User: The target is a VOC domain-containing protein: MDIKNIDHIVLSVADVDASVKFYEEVLGMQAFCFTGADGQERKAVKFGATKINFHDLRAPVKPNAKNMTAGSADICLICAQPLEEILEELKSKGVAPIDGIVARSGANGKIRSLYLRDPDGNLLELSNYV

The starting binder is a nanobody, numbered sequentially along its chain: QVQLQESGGGLVQPGGSLRLSCAASGRTLSRYSMSWFRQAPGKEREFVAVASWKSGRTFYADSVQGRFTVSRDDAKNTVYLQMNSLKPEDTAVYYCAILDDDPGVPSIYYWGQGTQVTVSS

Model: All structures and binding effects here are predictions from computer-modelled interfaces, not measurements.

User: Does the nanobody gain or lose affinity with Leu99Tyr and Ser107Pro?

Model: It is predicted to lose a great deal. In the starting CDR3, Leu99 rests against the target's Gln81, Pro82 and Asn128, while Ser107 hydrogen-bonds to the backbones of Cys79 and Tyr129. The mutant has no reliable pose, so neither replacement can be singled out. The starting sequence remains the working design.

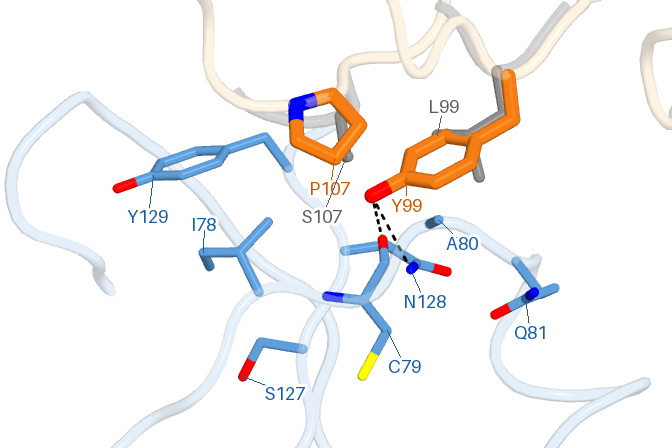
Leu99Tyr and Ser107Pro near target Cys79, Gln81, Asn128 and Tyr129, with old side chains gray, new ones orange and target residues blue. In every panel, a dashed line is a polar contact in that particular model; the discussion ignores those that don't recur across predictions.

User: With Ser55Tyr and Leu99Ile, does the binder become less sticky?

Model: Yes, far less sticky in the model. Ser55 in CDR2 hydrogen-bonds to target Glu85, and tyrosine puts its hydroxyl much farther out. Isoleucine branches closer to the backbone than leucine. Either could disturb the fit, but no dependable pose shows how, and both are dropped.

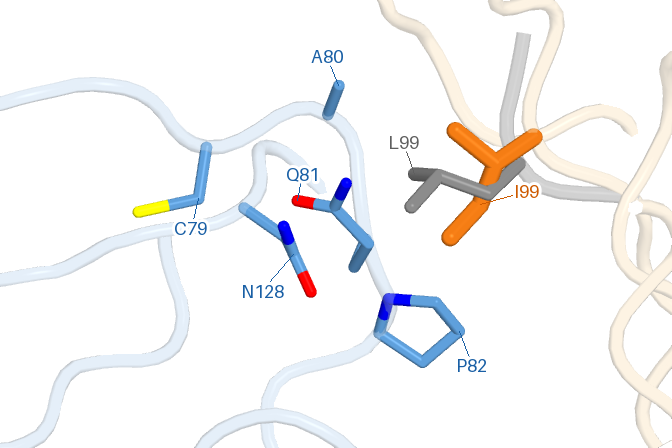
Leu99Ile laid onto the earlier pose, beside target Gln81, Pro82 and Asn128.

User: Can I order Phe59Asn with Tyr109Phe without worrying about losing binding?

Model: No, predicted binding drops sharply. Phe59 in CDR2 lies against the target's helical Glu85 and Glu88, while Tyr109 in CDR3 touches Val130 and pairs backbones with Tyr129. The mutant gives up a ring at one site and a hydroxyl at the other, and its placement is too uncertain to separate their effects.

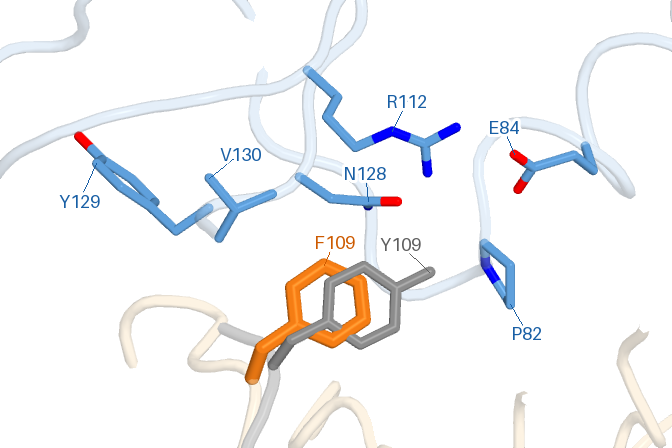
Tyr109Phe laid onto the earlier pose, near target Asn128, Tyr129 and Val130.

User: What do Ser55Arg and Phe59Ile do to affinity?

Model: Predicted affinity is about the same. Ile59 covers target Glu85 and Glu88 and adds Glu84, but Arg55 finds no stable partner despite the nearby acids. The binder's Ser52 and Ser55 bonds to Glu85 disappear, as does Val50's contact with Pro82, while Ser33 gains a bond to Glu85. The changes may offset each other, and the working design stays.

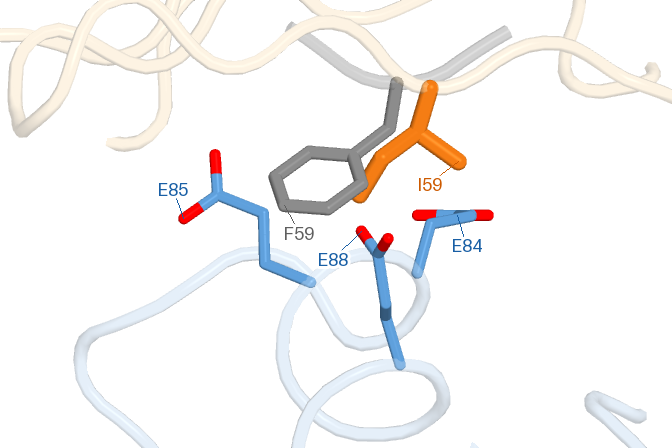
Phe59Ile beside target Glu84, Glu85 and Glu88.

User: Does Asp101Asn make the binder less sticky?

Model: No, it is predicted to become stickier. Asp101 in CDR3 only rests against target Ala80, whereas asparagine also hydrogen-bonds to that residue's backbone. A neutral amide can donate a hydrogen bond, which a charged aspartate cannot, and that plausibly outweighs losing the binder's Ser55 bond to Glu85. Asn101 joins the working design.

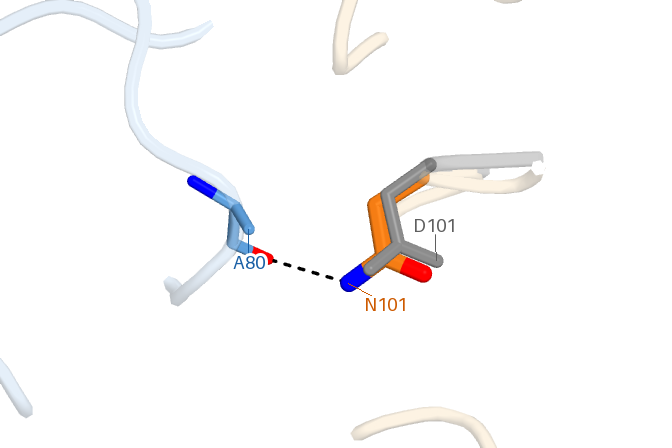
Asp101Asn beside target Ala80.

User: Can I order Leu99Gln with Ile108Phe and expect to keep binding?

Model: No, binding is expected to fall steeply. Glutamine puts a flexible, polar chain where leucine meets target Gln81, Pro82 and Asn128, and phenylalanine enlarges the CDR3 residue lying on target Tyr129. No convincing pose emerges, so the cause stays open and neither is kept.

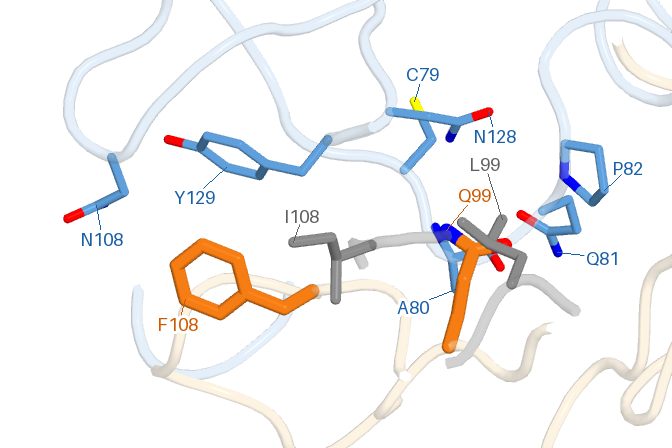
Leu99Gln and Ile108Phe near target Gln81, Pro82, Asn128 and Tyr129.

User: Is affinity gained or lost with Ser33Trp, Val50Met and Ser107Pro?

Model: It is gained, by prediction, and all three carry forward. In CDR1, Ser33 touches only target Pro82, while tryptophan spans Gln81, Pro82 and Glu85 and hydrogen-bonds to Glu85. Met50 in CDR2 keeps valine's contact with Pro82. Pro107 trades serine's hydrogen bonds for packing against Ile78, Cys79 and Ala80.

Elsewhere, the binder's Arg57 forms a salt bridge with Glu88, Ser55 regains Glu85 and Phe59 reaches Glu84, though Leu99 loses Asn128 and Pro106 loses Tyr129. Broader packing may explain the gain, but the credit belongs to the group. Pro107, also in the first mutant, is evidently tolerated here.

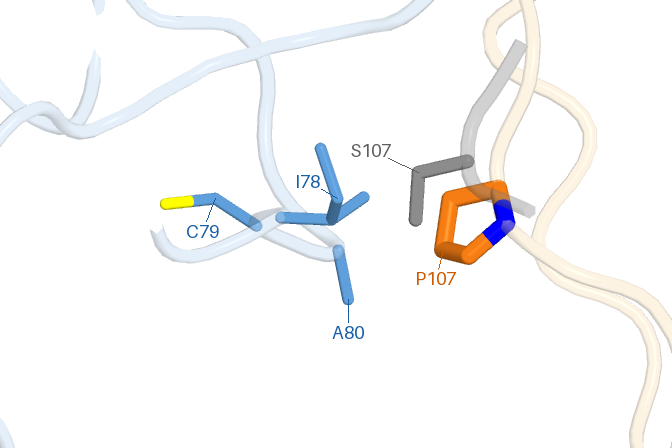
Ser107Pro beside target Ile78, Cys79 and Ala80.

User: With Trp33His, Phe59Tyr and Tyr109Trp, is the binder less sticky?

Model: Yes, much less, the model suggests. Histidine offers less surface than Trp33 to target Gln81, Pro82 and Glu85. Tyr59 adds a hydroxyl beside the helix's glutamates, and Trp109 enlarges the ring against Asn128 and Val130. All three remain aromatic, yet the mutant has no trustworthy pose and is set aside.

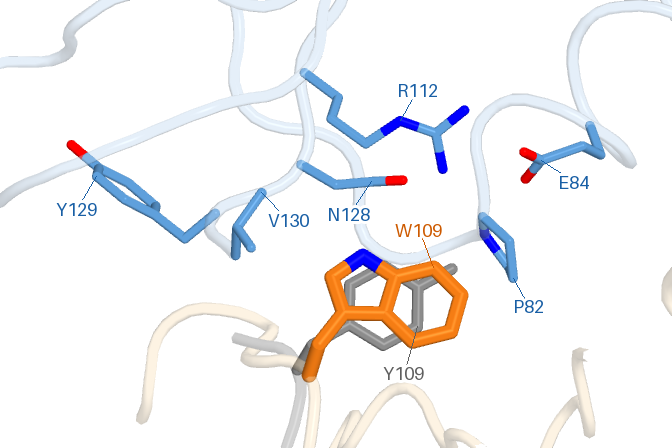
Tyr109Trp near target Asn128, Tyr129 and Val130.

User: Can I order Lys54Arg with Ile108Arg without risking binding?

Model: Yes, computed binding improves, and both are kept. Position 54 in CDR2 only grazes target Gln81 with either side chain. The binder's Arg108 lies on Tyr129 as isoleucine does and adds a hydrogen bond to the Val130 backbone. Arginine's long stem and polar tip suit that double role, though the replacements are not tested separately.

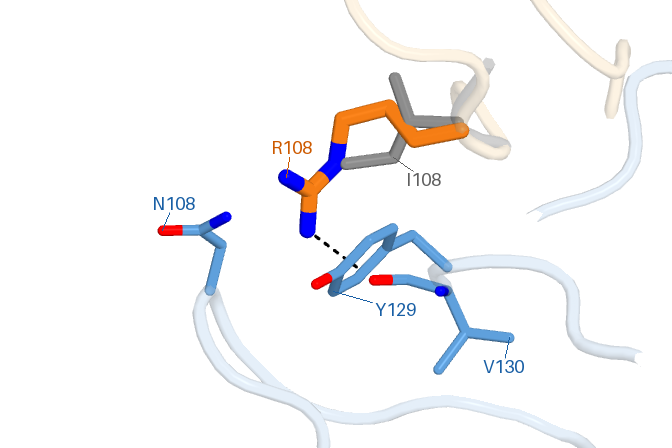
The binder's Ile108Arg beside target Tyr129 and Val130.

User: Do Arg57Lys and Leu99Tyr raise or lower affinity?

Model: They raise predicted affinity, and both enter the working design. Lys57 in CDR2 keeps the salt bridge to target Glu88, with less packing. Leu99 at this point touches only Gln81 and Pro82. Tyrosine adds Ala80 and Asn128, and hydrogen-bonds to Asn128 and the Cys79 backbone, while the binder's Pro107 loses Ala80.

A ring with a polar tip seems suited to linking this target loop and strand. Tyr99 is also in the first mutant, so its value probably depends on the surrounding residues.

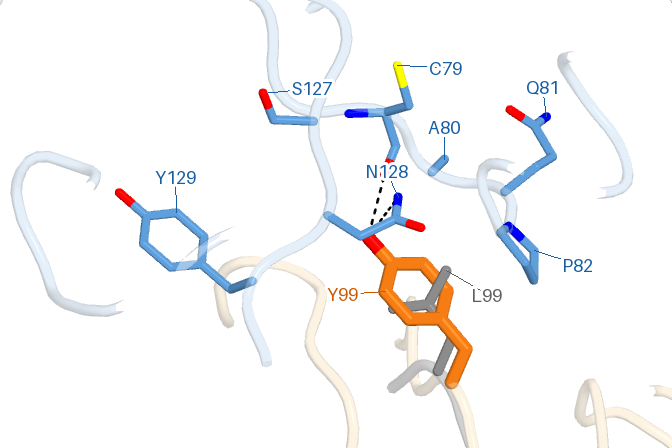
Leu99Tyr among target Cys79, Ala80, Gln81, Pro82 and Asn128.

User: Do Trp33Ala and Tyr99Gly leave the binder less sticky?

Model: Yes, far less sticky by prediction. Both rings meet target Gln81 and Pro82, and their side chains hydrogen-bond to Glu85, Cys79 and Asn128 between them. Alanine and glycine can supply neither that bulk nor those bonds, which may be why no clear pose remains. The rings stay.

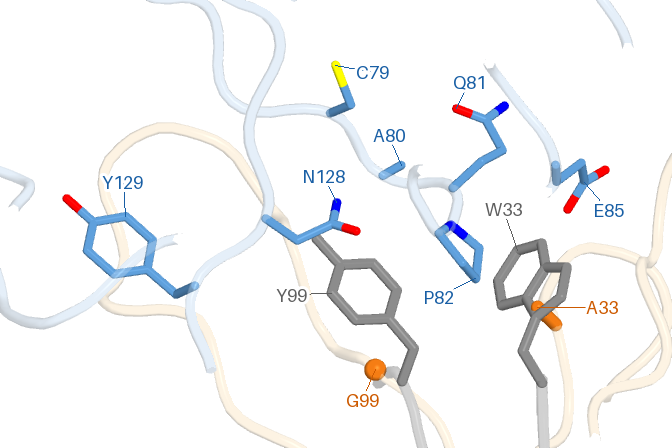
Tyr99Gly and Trp33Ala near target Gln81, Pro82, Glu85 and Asn128.

User: Can I order Trp33Ser, Met50Val and Tyr99Leu together without losing binding?

Model: No, restoring these starting residues greatly weakens modelled binding. Ser33 still touches target Pro82 and bonds to Glu85, but covers less. Val50 hardly reaches Pro82 and Glu85, where methionine packs, and Leu99 keeps tyrosine's packing without its hydrogen bonds. The binder's Ser55 loses Glu85 and Phe59 loses Glu84. Renewed contacts from Pro106 to Tyr129 and Pro107 to Ala80 apparently cannot compensate, so the larger residues remain.

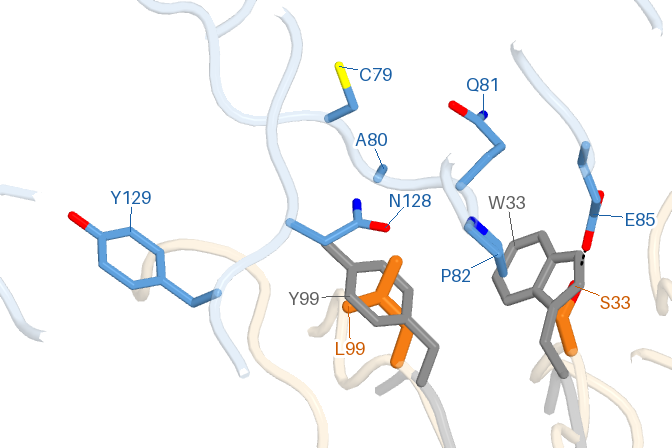
Tyr99Leu and Trp33Ser near target Cys79, Pro82, Glu85 and Asn128.

User: Does affinity rise or fall with Ser52Ala, Ser55Arg and Arg108Gly?

Model: It falls in the predictions. Both CDR2 serines lose their hydrogen bonds to target Glu85, since alanine has no hydroxyl and arginine again finds no lasting contact. The binder's Gly108 only brushes Tyr129 and loses the bond to Val130. Each loss could contribute, and none of the three is kept.

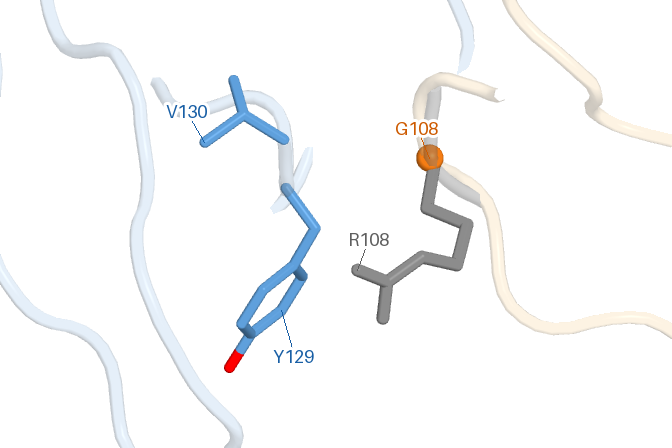
The binder's Arg108Gly beside target Tyr129 and Val130.

User: With Leu29Ile, does the binder become less sticky?

Model: No, the model makes it stickier, and Ile29 is carried forward. Neither side chain at this CDR1 position makes steady contact with the target, so contacts do not explain the gain. An effect on the loop's shape is possible, but only a guess.

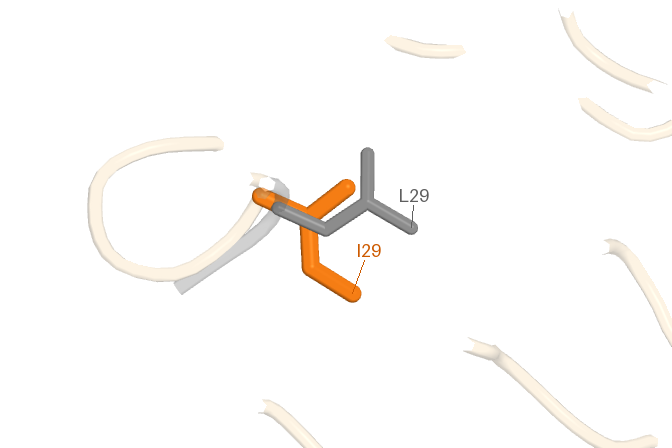
Leu29Ile, with no target residue close enough to be drawn.

User: Can I order Phe59Ile with Tyr109Ser without worrying about binding?

Model: No, predicted binding drops. Ile59 meets the same three target glutamates as phenylalanine. Ser109 keeps the backbone bond to Tyr129 and contact with Val130 but loses Asn128, and the binder's framework Trp111 loses Val130. Thinner packing at the target's chain end may be responsible, though Ile59 could contribute. The working design is unchanged.

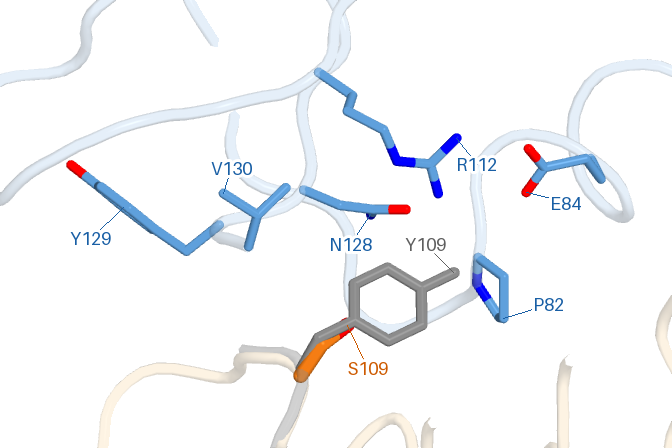
Tyr109Ser near target Asn128, Tyr129 and Val130.

User: Do Met50Val, Pro103Gly and Tyr109Phe bring a gain or a loss of affinity?

Model: They bring a large predicted loss and are dropped. Val50 still touches target Pro82, Phe109 keeps tyrosine's contacts, and position 103 in CDR3 has no stable contact either way. The binder's Lys57 does lose its salt bridge to Glu88, and glycine may loosen CDR3, but the contacts only partly explain so large a fall.

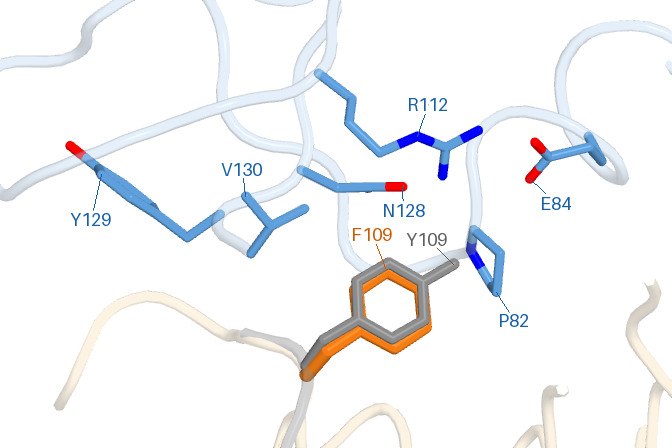
Tyr109Phe near target Asn128, Tyr129 and Val130.

User: With Lys57Pro and Tyr109Met, is the binder less sticky?

Model: Yes, it is predicted to be much less sticky, and neither is kept. Proline removes the salt bridge to target Glu88 and may distort CDR2. Met109 holds the backbone bond to Tyr129 and contact with Val130 but, like serine, misses Asn128. Both losses could matter.

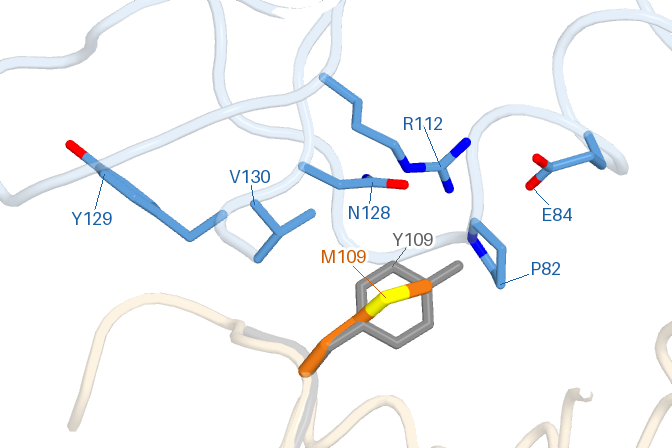
Tyr109Met near target Asn128, Tyr129 and Val130.

User: Which design comes out best, and what does this target want from a binder?

Model: The best carries Leu29Ile, Ser33Trp, Val50Met, Lys54Arg, Arg57Lys, Leu99Tyr, Asp101Asn, Ser107Pro and Ile108Arg. It is predicted to bind far better than the start, with a confidently modelled interface.

Its sequence is: QVQLQESGGGLVQPGGSLRLSCAASGRTISRYWMSWFRQAPGKEREFVAMASWRSGKTFYADSVQGRFTVSRDDAKNTVYLQMNSLKPEDTAVYYCAIYDNDPGVPPRYYWGQGTQVTVSS

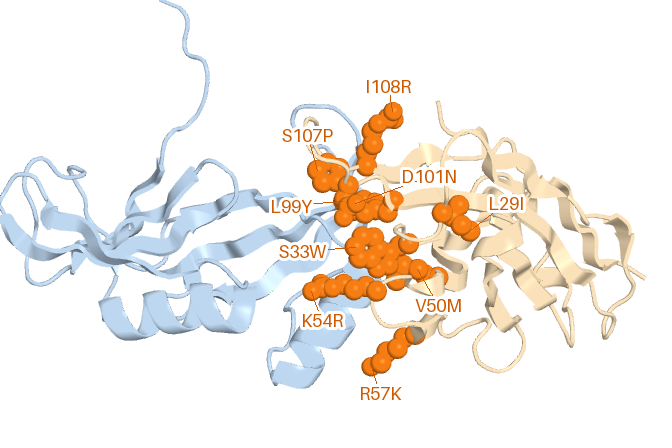
The final complex, with the target pale blue, the binder pale orange and side chains that differ from the start as orange spheres.

Around the target's Cys79 to Pro82 loop, the predictions favor large side chains and hydrogen-bond donors. The binder's Trp33 and Tyr99 both pack and bond, Met50 rests on Pro82, and neutral Asn101 bonds to the Ala80 backbone. Pro107 touches neighboring Ile78.

On the acidic helix, they favor hydrogen bonds to Glu85 from the binder's Trp33 and Ser52, a positive residue at 57 for Glu88, and hydrophobic cover from Phe59 and framework Phe47.

At the target's chain end, they favor Tyr109, which pairs backbones with Tyr129 and packs against Asn128 and Val130. The binder's Arg108 lies on Tyr129, although its bond to Val130 is absent from the final model. Framework Trp111 and Phe37 meet target Val130 and Arg112, respectively.

The predictions argue against shrinking binder positions 33, 50 and 99 together, losing the charge at 57, or replacing Tyr109, since every mutant that does so fares worse. Arginine at 55 finds no partner, so nearby acids alone do not justify a positive charge. Most of these lessons come from combined replacements and may depend on the rest of the design.